# Nanobody mutations against a SoFic-like C-terminal domain

The target is the C-terminal domain-containing region of a Bacteroidota protein annotated as a SoFic-like adenylyltransferase. Its site is mostly helical and mixes charged, polar and hydrophobic side chains.

Target sequence: MVYDRTKPHLTNQLITDILNQMDSTIEYAKTRIKWYTKEVNELLFSQPYIKPKLLGKTLQVTFRTTLTKYFSELTDAGILISEKEGKEVFYINEDLIRILES

Starting nanobody: QVQLQESGGGLVQAGGSLRLSCAASGTTLSIKAMGWYRQAPGKERELVASINSRGSTDYADSVKGRFTISRDNAKNTVYLQMNSLKPEDTAVYYCAVSVGPLDLDRSRIAYWGQGTQVTVSS

Predicted structure:
């Protein structure tokens, strides 16, 4: 059975690009955002759309005002952008989307 | 701490050549898009040449065929070989490093060099 080599090549290249982006992002973010950790970086690159509750769970943050401040730091640094959907705000990792659409 | 050290600028006669270097510390250039911007007096900073993590290169139309970007991963250094220089190439040249691996779009630049002057006399 001949394996379709084009699909594993595409998957390996996307994985490499994502890993390279993750390394670059944590390097950039740790000089600008004190609370930014490897665990946060892995969360932000696990999916392109980040709901606030997920970051709160990862950071063990219970106060909405603290969580809003953290997301503001992420958007000010250009790591995420925000979007409203009805009453909810969610956050987009445009760098991850850019790699996935490449 | 990321530092970009540019070198190789100077004064040269038209038709001459220069090689710019940008040595980086505190960041790994092989996994990022990077390259060179330039800014002439009274003009906006413009992209000159870029190389991305996949090895793909891009050049401004005004420098194609005359400039060559390259990278030495072992030395964590990027180079711009500038041949057949013209007076209109006179500018401050800036090393630039993207936060991402694929493109050197100005909005995604994480680190800028301090700039090196290139002056081409007629």
């Amino acid at each position: 059975m001949v394996y379709d080599r084009t699909k594993p090549h595409l998957t390996n290249q996307l994985i490499t690009d994502i890993l390279n982006q993750m390394d670059s992002t944590i390097e950039y973010a740790k000089t600008r955002i004190k609370w930014y950790t490897k665990e946060v970086n892995e969360l932000l690159f696990s999916q392109p759309y980040i709901k606030p509750k997920l970051l709160g769970k990862t950071l063990q943050v219970t106060f909405r005002t603290t969580l809003t401040k953290y997301f503001s730091e992420l958007t000010d640094a250009g790591i995420l952008i925000s979007e409203k959907e009805g009453k909810e705000v969610f956050y987009i990792n445009e760098d991850l989307i850019r790699i996935l659409e490449s | 701490q990321v530092q970009l050290q540019e070198s190789g600028g100077g004064l040269v006669q038209a038709g001459g050549s220069l090689r710019l270097s940008c040595a980086a510390s505190g960041t790994t250039l092989s996994i990022k898009a990077m390259g060179w911007y330039r800014q002439a007096p009274g003009k906006e900073r413009e992209l000159v040449a870029s190389i991305n993590s996949r090895g793909s290169t891009d050049y401004a139309d005004s420098v194609k065929g005359r400039f060559t970007i390259s990278r030495d991963n072992a030395k964590n250094t990027v180079y711009l070989q500038m041949n057949s220089l013209k007076p209109e190439d006179t500018a401050v040249y800036y090393c630039a490093v993207s936060v991402g691996p694929l493109d050197l779009d100005r909005s995604r630049i994480a680190y800028w060099g301090q700039g090196t002057q290139v002056t081409v006399s007629s």

Nanobody residues are numbered sequentially along the chain, not by an antibody scheme. All structures and effects here are computed predictions of the interface, not measurements. Each round mutates the best design so far, called the reference, and is compared with it.

## Round 1: I31R

The nanobody's I31, in CDR1, rests against the target's N20. I31R is predicted to be harmless but no improvement, so the reference stands. Arginine keeps the N20 contact and adds a salt bridge to the target's D23, which may be too exposed to water to add much.

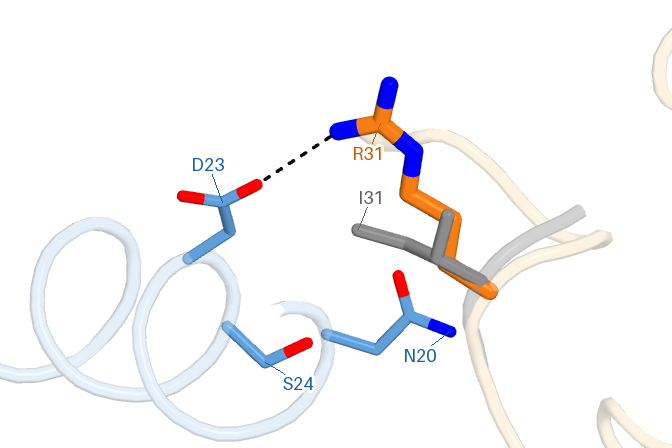
I31R with target N20, D23 and S24; close-ups show the old side chain in gray, the new in orange and target residues in blue. Dashes in these pictures mark polar contacts in a single prediction; the text goes by what most predictions agree on, which may be fewer bonds.

## Round 2: D103T

In CDR3, D103 forms a salt bridge with the target's R98. D103T comes out ahead in the prediction and becomes the reference. Threonine lies against R98 without pairing charges. A neutral side chain may cost less to strip of water, though the contacts alone do not explain the gain.

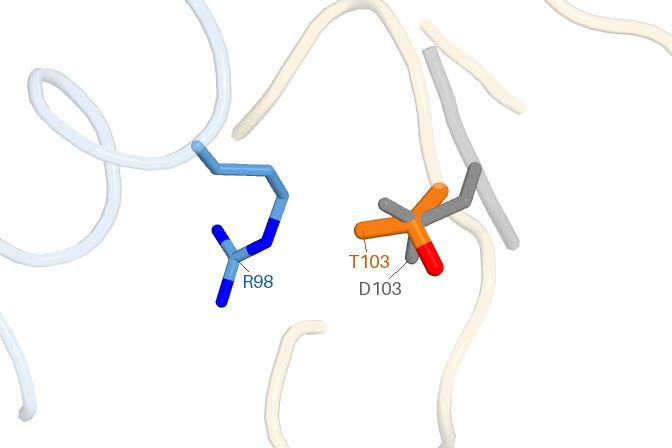
D103T with target R98.

## Round 3: I31R

I31, still touching the target's N20, is mutated to arginine alongside T103. The mutation is predicted to be harmful and is dropped. R31 again meets N20 and pairs with D23, but the nanobody's T103 loses R98, which may account for the setback.

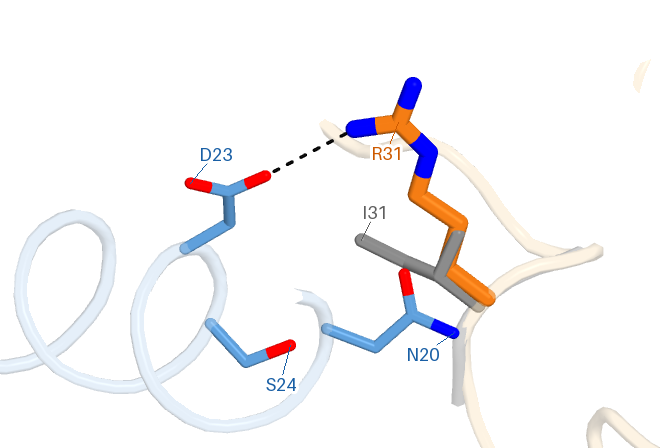
I31R with target N20, D23 and S24.

## Round 4: I31R and P101V

I31R is combined with P101V in CDR3. I31 touches the target's N20, and P101 sits against D17 and Q21.

The pair comes out far ahead in the prediction, and both mutations enter the reference. R31 touches N20, while V101 contacts N20 and Q21 and makes a backbone hydrogen bond to Q21. The nanobody's V99 gains a backbone bond to S24, and its D105 pairs with R98. Its K32–S24, T103–R98 and Y111–E27 contacts with the target disappear.

Since I31R alone hurts this same reference, P101V is the likely driver. Valine has the backbone NH that proline lacks, which may help the loop settle against the helix.

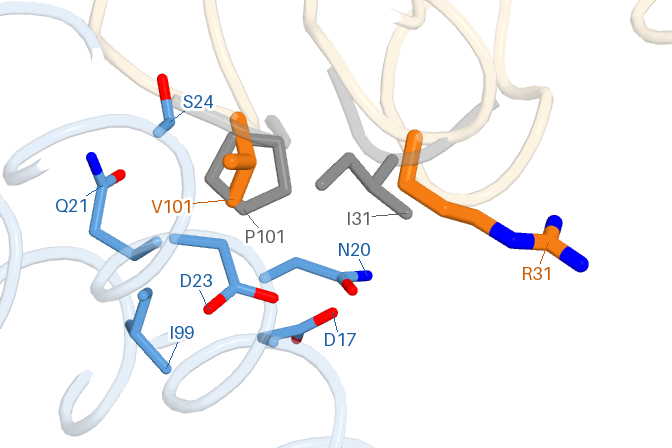
P101V and I31R with target D17, N20, Q21, D23, S24 and I99.

## Round 5: T28V and R54L

T28, in CDR1, has no steady partner. R54, in CDR2, touches the target's Q13, forms a salt bridge with D17 and hydrogen-bonds to S102. Together, T28V and R54L are predicted to be very harmful, and neither is kept. The nanobody can no longer be placed reliably. Losing R54's polar contacts is the likelier cause, but this round cannot separate the mutations.

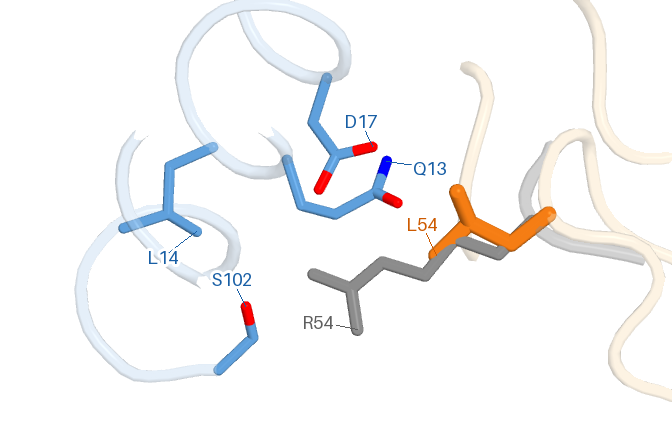
R54L with target Q13, L14, D17 and S102, the variant laid onto the earlier design's pose.

## Round 6: R31I and V101I

R31 touches the target's N20, and V101 contacts N20 and Q21. With isoleucine at both positions, the prediction is level and the reference stays. I31 meets N20 and S24. I101 keeps the backbone bond to Q21 and extends to the target's D17 and I99, while the nanobody's R54 loses Q13. The mutations may each be neutral, or they may offset one another.

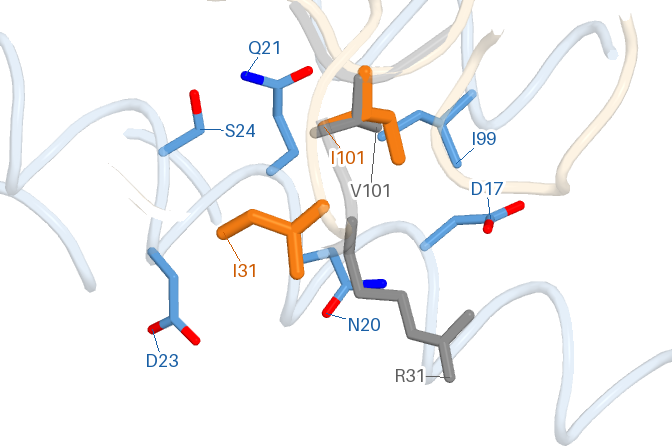
V101I and R31I with target D17, N20, Q21, D23, S24 and I99.

## Round 7: T28L

The nanobody's T28 makes no lasting contact with the target. T28L is predicted to be harmless, with no gain, and is not kept. Leucine finds no partner either, suggesting that this position lies outside the interface, although the nanobody's K32 regains the target's S24.

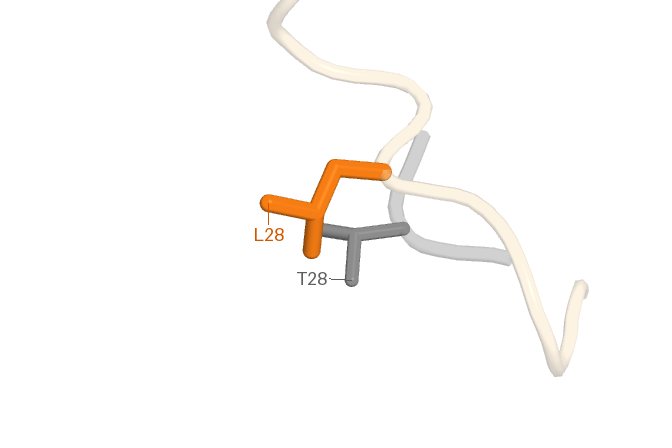
T28L, with no target residue close enough to draw.

## Round 8: K32Y

K32, in CDR1, forms a salt bridge with the target's E27. K32Y comes out behind in the prediction and is discarded. Tyrosine leans on S24 and hydrogen-bonds to E27. The nanobody's R31 picks up D23, S24 and a salt bridge to E27, while its D105 loses R98. These shifts apparently do not replace a positive charge at position 32.

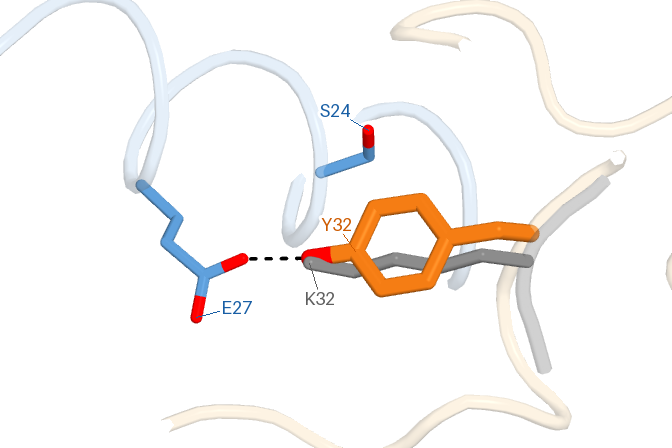
K32Y with target S24 and E27.

## Round 9: R108D

R108, in CDR3, pairs with the target's D95 and hydrogen-bonds to the G78 backbone, while lying near the like-charged R98. R108D is predicted to be very harmful, leaving the reference unchanged. The nanobody adopts a different pose, in which D108 has no steady partner. Aspartate is probably too short to reach G78 and would repel D95, outweighing any relief near R98.

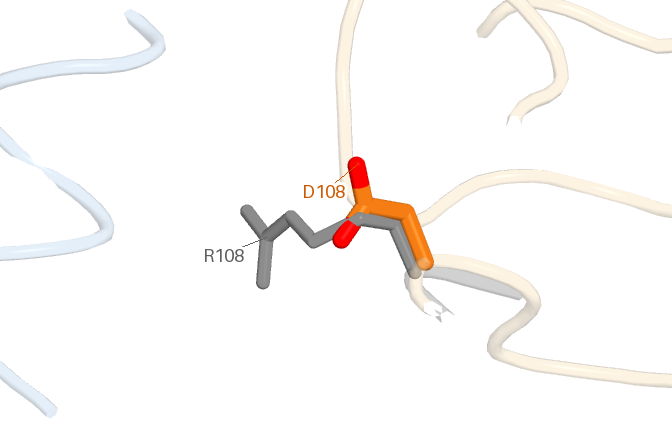
R108D, with the old binder laid onto the new pose and no target residue close enough to draw.

## Round 10: S53H

S53, in CDR2, only grazes the target's D17 and N20. The prediction puts S53H behind, so serine stays. Histidine hydrogen-bonds to both residues and presses against D17, so the contacts do not explain the loss. The ring may be costly to fit beside the nanobody's R54.

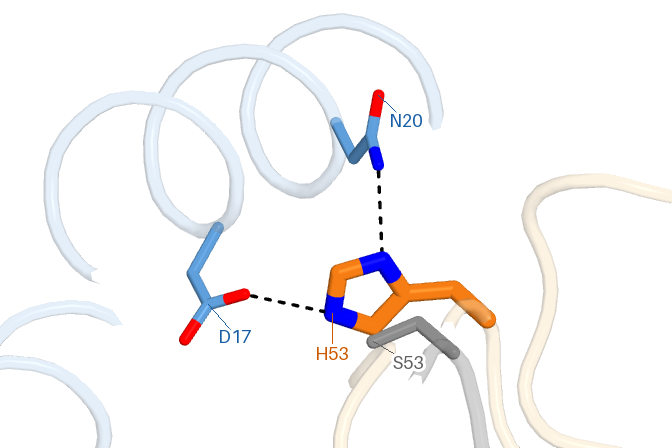
S53H with target D17 and N20.

## Round 11: V99L

The nanobody's V99, in CDR3, lies against the target's Y28 and makes backbone hydrogen bonds to Q21 and S24. V99L is predicted to be helpful and becomes the reference. Leucine keeps these contacts and also reaches T25, probably filling the space better. Elsewhere, the nanobody's K32 regains S24 and its D105 loses R98.

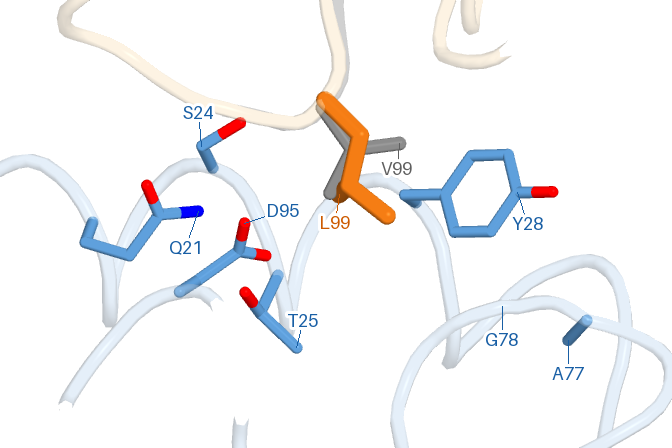
V99L with target Q21, S24, T25, Y28, A77, G78 and D95.

## Round 12: R31K

In this reference, R31 touches the target's N20 and pairs with D23. R31K makes no appreciable difference in the prediction, and arginine stays. Lysine reproduces both contacts, as might be expected of another long, positive side chain.

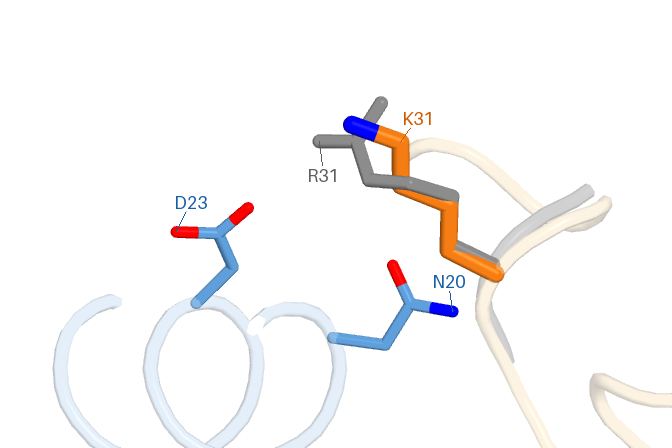
R31K with target N20 and D23.

## Round 13: V101P

V101 contacts the target's N20 and Q21, with a backbone bond to Q21. V101P comes out far behind in the prediction and is dropped. Proline touches D17, N20 and Q21 but loses the hydrogen bond. The nanobody's L99 trades T25 for S24, its L102 loses the target's I99, and its Y111 regains E27. This isolates position 101 and supports the inference that its backbone NH helps seat CDR3.

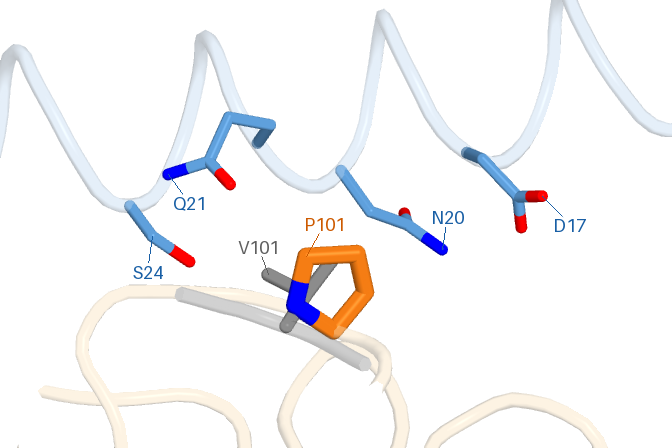
V101P with target D17, N20, Q21 and S24.

## Round 14: L99I

The nanobody's L99 sits against the target's T25 and Y28, with backbone bonds to Q21 and S24. L99I is predicted to be harmful, so leucine remains. Isoleucine keeps the bonds and Y28 but misses T25. Like valine, it branches next to the backbone, which seems to suit this space less well.

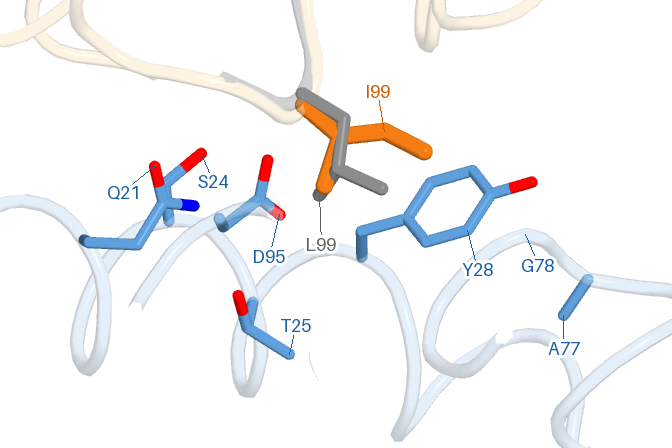
L99I with target Q21, S24, T25, Y28, A77, G78 and D95.

## Round 15: L99Y

Tyrosine now replaces the same leucine, which bridges the target's T25 and Y28. In the prediction, L99Y comes out far behind and is not kept. Y99 retains Y28 and the backbone bonds and adds a hydrogen bond to the G78 backbone, while the nanobody's D105 pairs with R98 again. However, T25 is lost, and the large polar ring probably fits poorly.

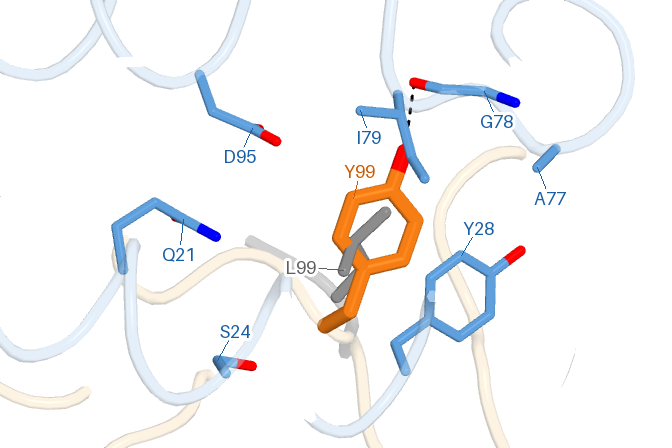
L99Y with target Q21, S24, Y28, A77, G78, I79 and D95.

## Round 16: R54L

R54, which engages the target's Q13, D17 and S102, is mutated alone. R54L is predicted to be very harmful, and the reference stands. As in round 5, no reliable placement emerges, so T28V is not needed for that effect. Leucine can supply neither the salt bridge nor the hydrogen bond, which likely anchor CDR2.

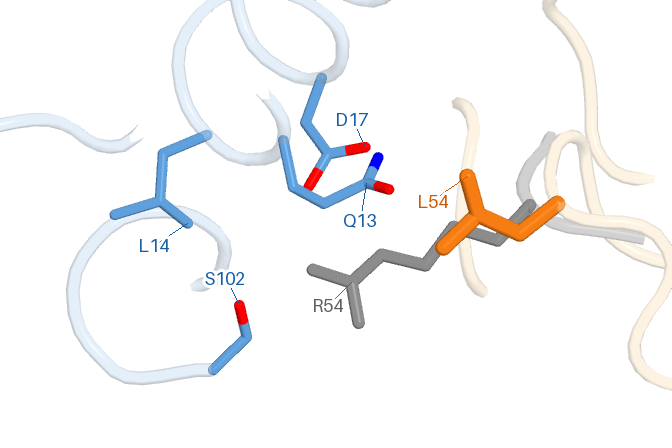
R54L with target Q13, L14, D17 and S102, the variant laid onto the earlier design's pose.

## The resulting design

The best design is the reference from round 11, carrying I31R, V99L, P101V and D103T. It comes out far ahead of the start in the prediction, with a confidently modelled interface.

Final nanobody: QVQLQESGGGLVQAGGSLRLSCAASGTTLSRKAMGWYRQAPGKERELVASINSRGSTDYADSVKGRFTISRDNAKNTVYLQMNSLKPEDTAVYYCAVSLGVLTLDRSRIAYWGQGTQVTVSS

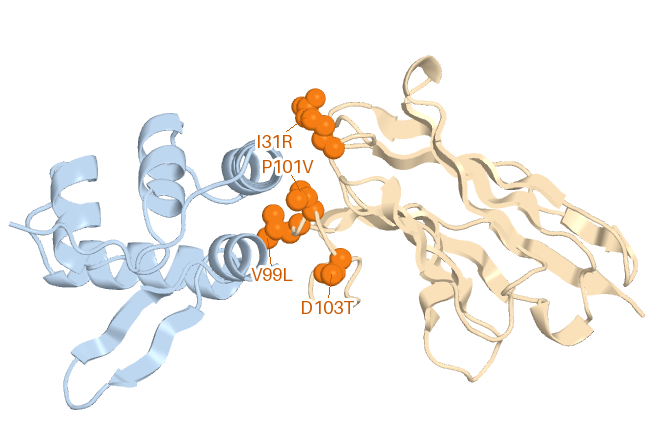
The final complex, with the target in pale blue, the nanobody in pale orange and side chains that differ from the start as orange spheres.

## What this target wants

The predictions favor a CDR3 whose backbone hydrogen-bonds to the target's Q21 and S24. Nanobody position 99 does best with leucine against T25 and Y28, ahead of valine, isoleucine and tyrosine. Position 101 appears to need a backbone NH: valine serves, isoleucine is tolerated alongside R31I, and proline is best avoided.

Around this core, the predictions favor positive nanobody residues facing the target's acids: R54 at D17, R108 at D95 and K32 at E27. A hydrophobic swap at 54 or a charge reversal at 108 is especially costly. Threonine is preferred to aspartate at 103, and serine to histidine at 53. Position 28 tolerates leucine, and position 31 takes arginine or lysine equally well, though its effect depends on the rest of the design. Extra salt bridges and hydrogen bonds are not, by themselves, a dependable route to better predicted binding.